Researcher: The target is a response regulator receiver protein from Geobacteraceae.

Target sequence: MPDTLRLLCVDDEEHILKTLARFCHNEGITLLTAGSAAEALSILEREPVMIVISDYQMPEKNGLDFLSEVRSKWPQIVRIMLSGFIEPSAVSQALQQGEIFGFLPKPWQRNDLKNLIQTAAAQYRAGTTTERTAR

Starting minibinder: SYSVEELEELLKKMSSREKALEMGKFMAYASKYPDFSGLSKEDYSEIFRVFMQTGDLREFLKFLKEKYGIEPEVFVELFFEFYRSQQ

This is the structural model for those sequences.
């Protein structure tokens, strides 16, 4: 299979999705988008995804609750939070407990996003190799 | 006591993930001190965001002083007190 990264971005703000689509296009990354947690979960049931980037504040289900469900169902998927407002202790707790792999503020610096995606991809590949040999 | 340069060297060794983890824990620790105790939830969010965005400790310390009146030496001392307490 090609080594093209496959990301899912979940955010109810269309301009965030468009900005990420532009970034991913320029980086040769396949981006899937969802405007809600429900849509995102549907996509995950039928599409291969390596990295999920989720907003914290979404209608009906906050991003931490959504990412916790992703962790439960698809533990190999690397989870990143992207947020403009969050309490810092909540971010540190989520990182410490393994609910998220990484965090970026809105707005983000292009190089910070690129570097985080690169480290997340490495984590995914290391994790899937470990899972295949963990029997 | 600790210097700005010493904190710069410490932070240069940290990944983005480690910086978010330590800064989030630090801000909970610092909330009990007078320089930080009067800040709102929105202020804490902004301070955390700017810390993560700048990548330059001196730029961040300038922001803290100019907007929140927090002296650089106060931040550096409290951060190292916090960091040592985890050892």
């Amino acid at each position: 299979m090609p080594d093209t990264l496959r990301l899912l971005c979940v955010d109810d703000e269309e301009h965030i999705l468009k900005t990420l689509a532009r970034f991913c296009h320029n980086e040769g990354i396949t981006l899937l988008t969802a405007g809600s947690a429900a849509e995102a979960l549907s996509i995950l049931e039928r599409e291969p995804v390596m990295i999920v980037i989720s907003d914290y504040q979404m209608p009906e289900k906050n991003g931490l609750d959504f990412l916790s469900e992703v962790r439960s169902k698809w533990p190999q998927i690397v989870r990143i939070m992207l947020s403009g407002f969050i309490e810092p202790s909540a971010v540190s707790q989520a990182l410490q407990q393994g609910e998220i792999f990484g965090f970026l503020p809105k707005p983000w610096q292009r190089n910070d996003l690129k570097n985080l995606i690169q480290t997340a991809a490495a984590q995914y590949r290391a994790g899937t190799t470990t899972e295949r040999t963990a029997r | 006591s600790y210097s700005v340069e010493e904190l710069e060297e410490l932070l240069k060794k940290m990944s983005s993930r480690e910086k978010a983890l330590e800064m989030g824990k630090f801000m909970a620790y610092a909330s009990k001190y007078p320089d930080f105790s009067g800040l709102s939830k929105e202020d804490y969010s902004e301070i955390f965001r700017v810390f993560m965005q700048t990548g330059d400790l001196r730029e961040f310390l300038k922001f803290l002083k100019e907007k929140y009146g927090i002296e650089p030496e106060v931040f550096v001392e409290l951060f190292f007190e916090f960091y040592r307490s985890q050892q």

Modeller: All structures and binding outcomes here are computed, not measured.

Researcher: Does the binder with Met27→His outperform the starting design?

Modeller: No, it is predicted to underperform. Both side chains touch the target's Pro88, so the contacts don't explain the loss, though greasy methionine may suit proline's ring better.

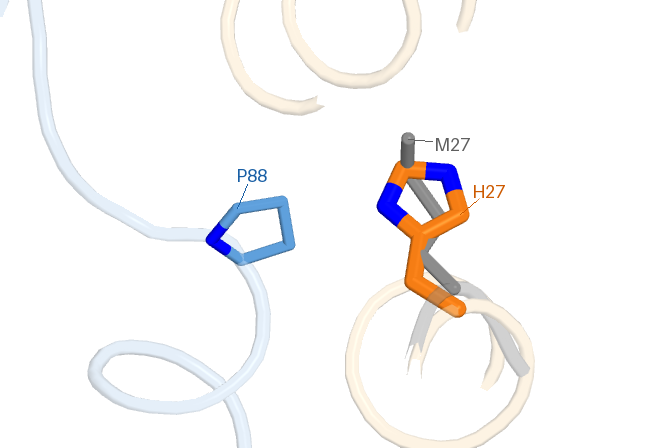
Met27→His beside target Pro88, with the old side chain gray, the new orange and the target blue. Here and below, any dashes link polar atoms that lie close in one sampled model; the discussion ignores those that don't recur across predictions.

Researcher: Where does Gly24→Tyr/Met27→Tyr/Phe48→Met/Gln53→Ile land?

Modeller: Far below the baseline, with no reliable pose predicted. Phe48 rests against the target's hydrophobic Pro88, Val91 and Phe103 in the baseline, and Gly24 lies near Pro88. Lost packing or crowding is plausible, but no single change can be blamed.

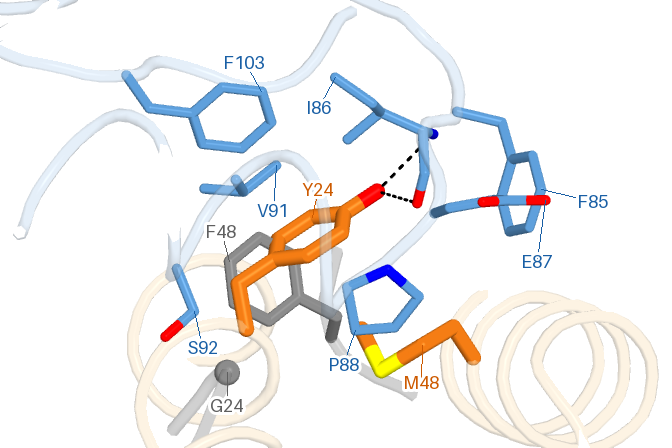
Gly24→Tyr and Phe48→Met with target Pro88, Val91, Ser92 and Phe103.

Researcher: Is Tyr44→Arg an improvement?

Modeller: Yes, a large predicted one, and it becomes the baseline. Arginine keeps tyrosine's contact with the target's Pro88 and adds a salt bridge to Glu87, the likely source of the gain. The binder's Glu42 also meets target Phe85.

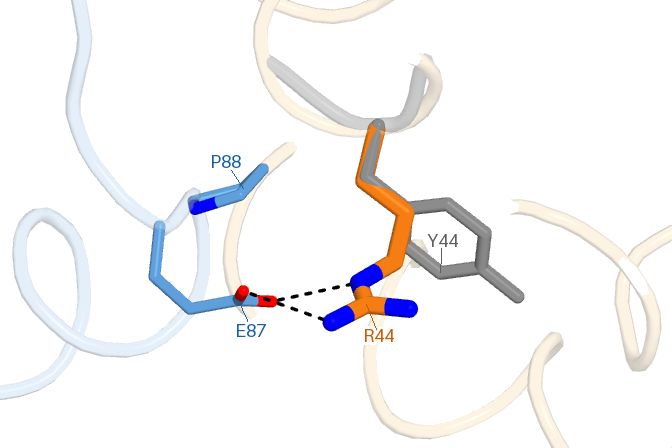
Tyr44→Arg with target Glu87 and Pro88.

Researcher: Does Gly24→Ala/Met27→Ala beat the baseline?

Modeller: No, it is predicted to do far worse. Ala24 presses against the target's Pro88 and Ser92, which glycine only grazes, and Ala27 still touches Pro88. The added methyl may crowd a close approach, or methionine's bulk may be missed.

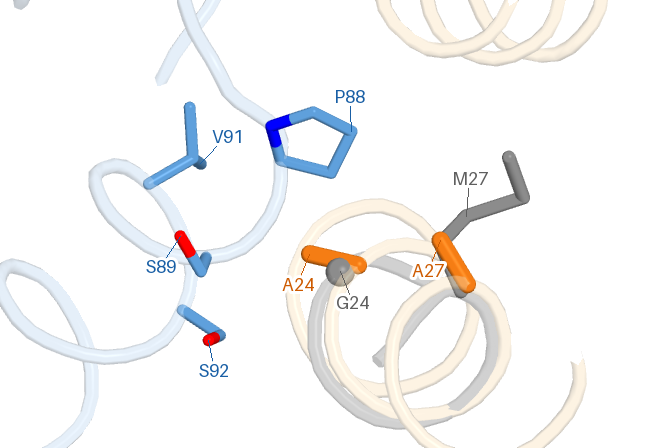
Gly24→Ala and Met27→Ala near target Pro88 and Ser92.

Researcher: Where does Lys25→Leu fall?

Modeller: Below the baseline in the predictions. Leucine settles against the target's Ser92 and Gln96, which lysine hardly reaches, so the contacts leave the drop unexplained.

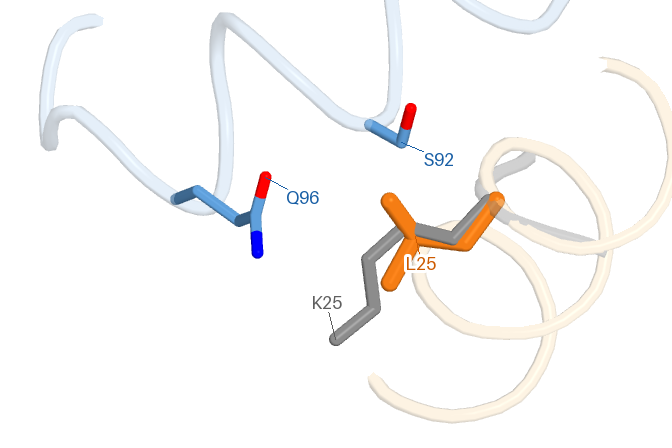
Lys25→Leu with target Ser92 and Gln96.

Researcher: Does Met27→Phe/Arg49→Trp improve binding?

Modeller: No, it is a predicted step backward. Phe27 keeps the contact with target Pro88. Trp49, replacing a loosely engaged arginine, covers the target's Gly84 and Phe85 and hydrogen-bonds to Lys106's backbone. However, the binder's Glu42 and Gln53 lose their packing, perhaps displaced by the added bulk.

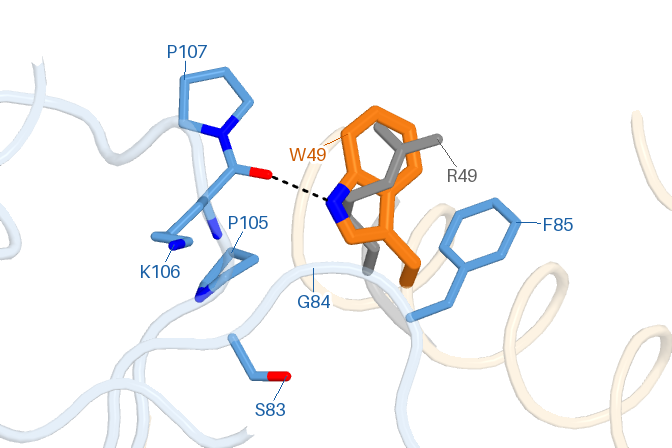
Arg49→Trp near target Gly84, Phe85 and Lys106.

Researcher: Does Leu21→Ala/Lys41→Glu outperform the baseline?

Modeller: No, it is expected to underperform. Leu21 spans the target's Ser92, Leu95 and Gln96, while alanine reaches only Leu95. Glu41 touches target Phe85 but puts negative charge near Glu87. Either lost packing or repulsion could be responsible.

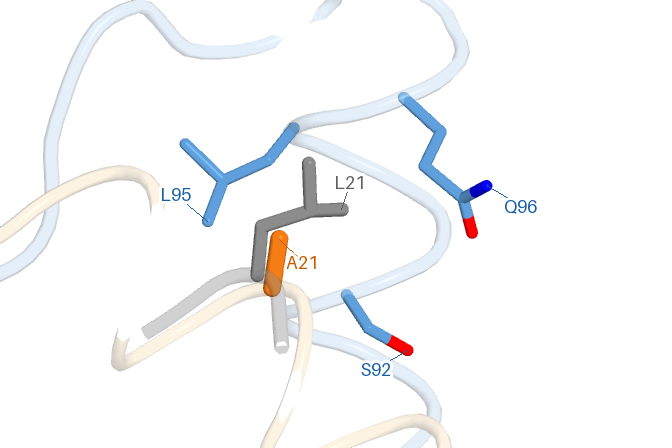
Leu21→Ala with target Ser92, Leu95 and Gln96.

Researcher: Where does Ser45→Phe/Gln53→Asn land?

Modeller: Above the baseline in the predictions, so both changes carry forward. Phe45 gives up serine's hydrogen bond to the backbone of target Ile86 but spreads across Gly84, Phe85, Ile86 and Pro105, plausibly burying more nonpolar surface. Asn53 keeps the bond to the target's Pro107 backbone and trades contact with Pro105 for Gln109.

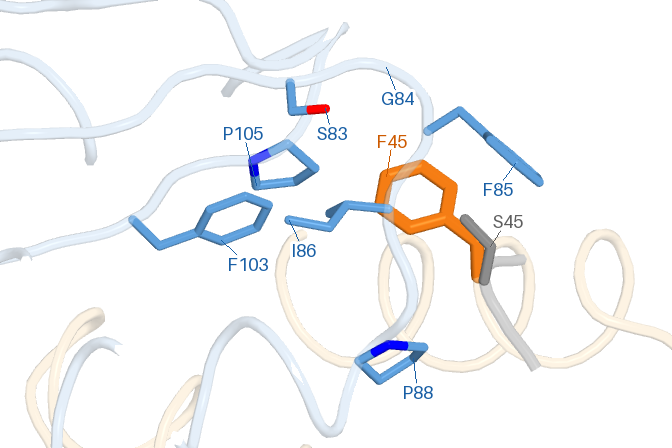
Ser45→Phe near target Gly84, Phe85, Ile86 and Pro105.

Researcher: Is Ser16→Ile/Arg17→Ile/Lys25→Leu/Glu77→Arg an improvement?

Modeller: Yes, a predicted improvement, and the new baseline. Ile16 engages the target's Leu104 and Leu116, which serine only brushes. Ile17 loses arginine's bond to the target's Phe101 backbone but lies against Phe101 and Leu116. Leu25 meets target Ser92 and Gln96, and position 77 makes no lasting contact. The isoleucines' hydrophobic packing is the likeliest explanation, since Leu25 alone fared worse earlier.

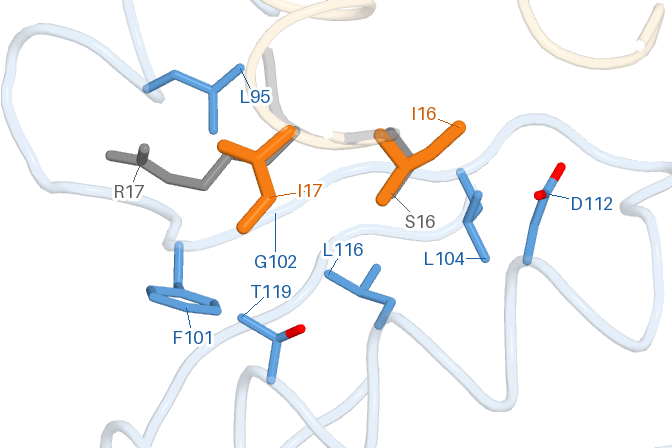
Ser16→Ile and Arg17→Ile near target Phe101, Leu104 and Leu116.

Researcher: Does Met27→Asp/Phe48→Met do better than the baseline?

Modeller: No, it is predicted to do far worse. The pose changes, and neither new residue keeps steady contact with the target. Both old ones lean on its Pro88, which suggests that this nonpolar cluster positions the binder.

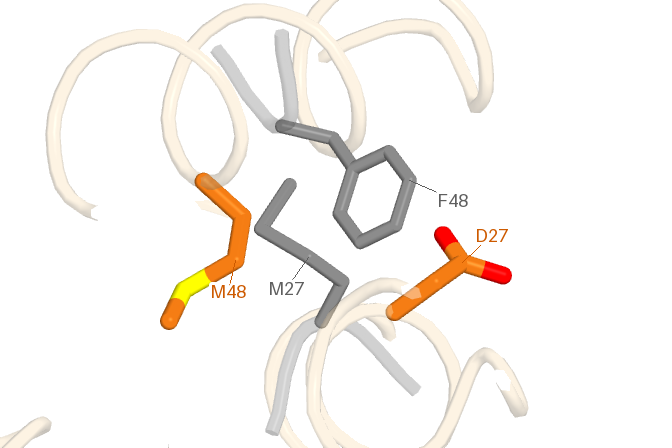
Met27→Asp and Phe48→Met, with the old binder laid onto the new pose and no target residue close enough to draw.

Researcher: Where does Leu21→Phe/Arg44→Tyr sit?

Modeller: Below the baseline, as modelled. Phe21 keeps leucine's contacts, although the binder's Leu25 loses target Gln96. Tyr44 retains target Pro88 but forfeits the Glu87 salt bridge, probably the main cost given the earlier trial at that position.

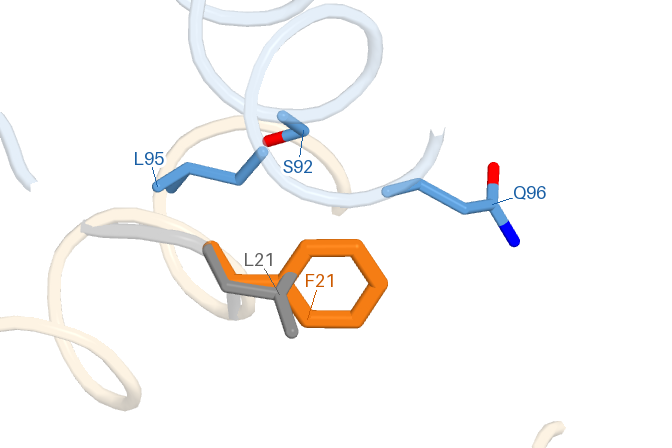
Leu21→Phe with target Ser92, Leu95 and Gln96.

Researcher: Does Arg44→Lys/Phe48→Val improve on the baseline?

Modeller: No, it is a large predicted step backward, without a dependable pose. Lysine keeps the charge that pairs with target Glu87, so I suspect valine is too small to fill Phe48's place against the target's Pro88, Val91 and Phe103. Neither change is isolated, though.

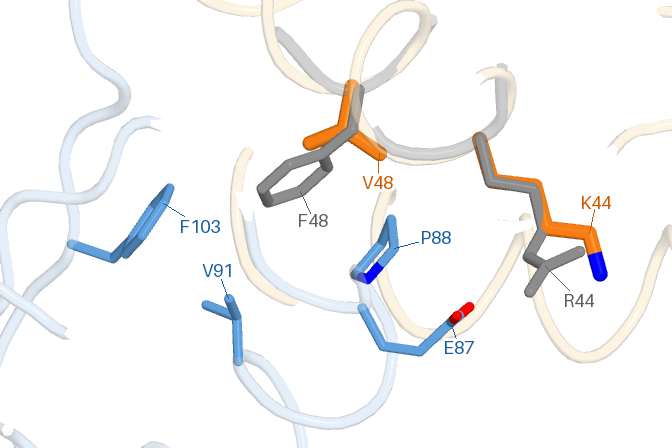
Arg44→Lys and Phe48→Val laid onto the earlier pose, near target Glu87, Pro88, Val91 and Phe103.

Researcher: Does Ile17→Arg/Leu25→Lys/Tyr33→Phe/Asn53→Gln outperform the baseline?

Modeller: No, it is predicted to underperform. Arg17 regains its bond to the target's Phe101 backbone but loses isoleucine's packing, and the binder's Ile16 slips off target Leu104. Lys25 only skims target Ser92 and Gln96, Gln53 adds target Pro105, and position 33 has no steady contact. A weakened hydrophobic patch may explain the drop.

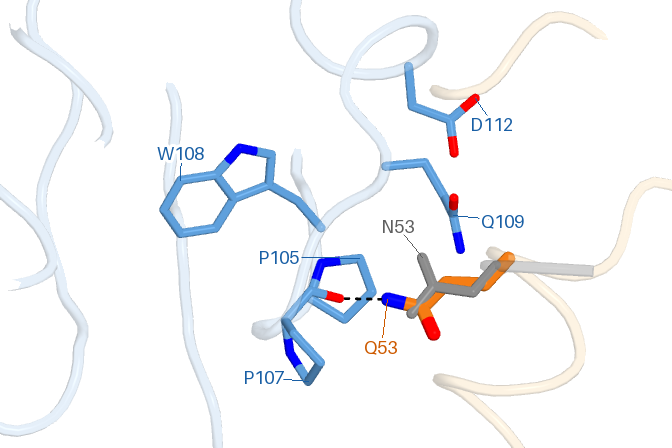
Asn53→Gln near target Pro105, Pro107 and Gln109.

Researcher: Where does Leu21→Met/Met52→Phe land?

Modeller: Below the baseline in predicted binding. Met21 keeps the target's Leu95 and Gln96 but no longer nestles against Ser92. Phe52 touches target Pro105 just as methionine does. These small differences don't settle the cause.

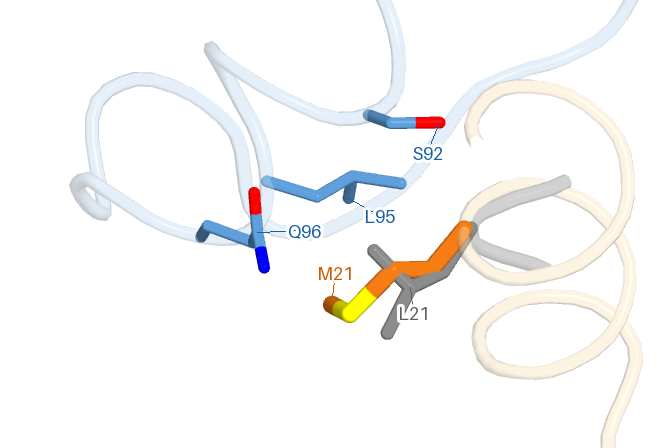
Leu21→Met with target Ser92, Leu95 and Gln96.

Researcher: Is Ile17→Val/Gly24→Ala/Leu25→Met/Arg49→Ala an improvement?

Modeller: No, the prediction is far worse. Val17 loses target Leu116, Met25 loosens from Ser92 and Gln96, and Ala49 keeps Pro105. Ala24 pushes against the target's Pro88, Val91 and Ser92, while the binder's Ala20 loses target Phe103. The methyl may wedge the surfaces apart, but the other changes could contribute.

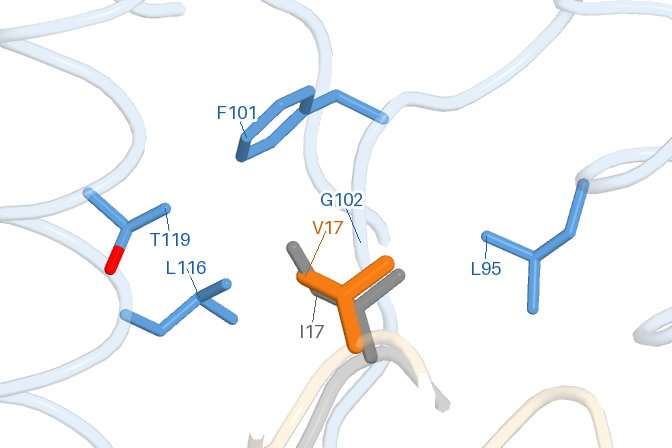
Ile17→Val near target Phe101 and Leu116.

Researcher: Does Ile16→Lys/Phe48→Tyr beat the baseline?

Modeller: No, it is predicted to fall far short, with no trustworthy pose. Lysine would bring charge to the target's Leu104 and Leu116, and tyrosine a hydroxyl to its Pro88, Val91 and Phe103. Burying either polar group could be costly.

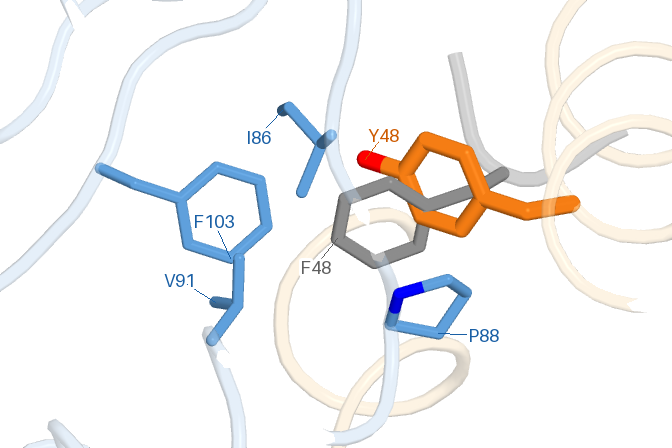
Phe48→Tyr with target Pro88, Val91 and Phe103.

Researcher: Where does Glu42→Lys come out?

Modeller: About on par in the predictions, so the baseline keeps glutamate. Contact with target Phe85 fades, while the backbone of the binder's Ala20 gains a hydrogen bond to target Ser92. Charge seems to matter little at position 42.

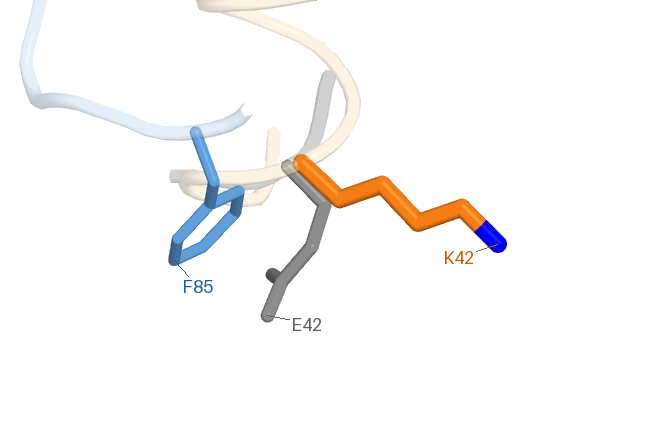
Glu42→Lys beside target Phe85.

Researcher: Does Phe45→Ser/Asn53→Ser improve binding?

Modeller: No, it is a predicted step backward. Ser45 recovers the bond to the target's Ile86 backbone but stops covering Gly84, Ile86 and Pro105. Ser53 swaps the bond to target Pro107 for one to Gln109, and the binder's Leu21 and Leu25 lose backbone bonds to target Ser92. The missing ring probably matters, though it isn't isolated.

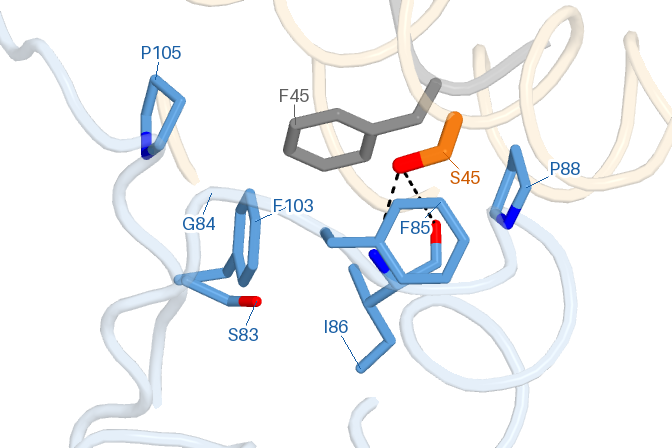
Phe45→Ser near target Gly84, Phe85, Ile86 and Pro105.

Researcher: Which design is best overall?

Modeller: The one carrying Ser16→Ile/Arg17→Ile/Lys25→Leu/Tyr44→Arg/Ser45→Phe/Gln53→Asn/Glu77→Arg. It is predicted to bind far better than the start, through a confidently modelled interface formed by its second and third helices.

Final sequence: SYSVEELEELLKKMSIIEKALEMGLFMAYASKYPDFSGLSKEDRFEIFRVFMNTGDLREFLKFLKEKYGIEPEVFVRLFFEFYRSQQ

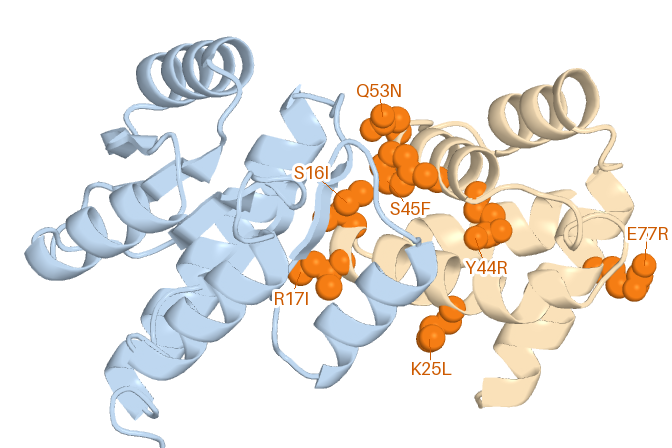
The final complex, with the target pale blue, the binder pale orange and side chains that differ from the start as orange spheres.

Researcher: What does this target want from a binder?

Modeller: The predictions favor broad nonpolar packing plus a well-placed positive charge. On the binder's third helix, that means Arg44 pairing with target Glu87, Phe45 covering the target's Gly84 to Ile86 and Pro105, and Phe48 against its Pro88, Val91 and Phe103. Met52 rests against target Pro105, and Asn53 supplies an amide for the Pro107 backbone.

On the second helix, they favor isoleucines at 16 and 17 for the target's Phe101, Leu104 and Leu116, Leu21 for its Leu95, and Met27 for its Pro88.

They argue against replacing the binder's Phe48 or enlarging Gly24: every such variant fares far worse, though always alongside other changes. Charge facing the target's leucines and an acid near its Glu87 also look unfavorable, and extra contact alone, as with Lys25→Leu, does not ensure better predicted binding.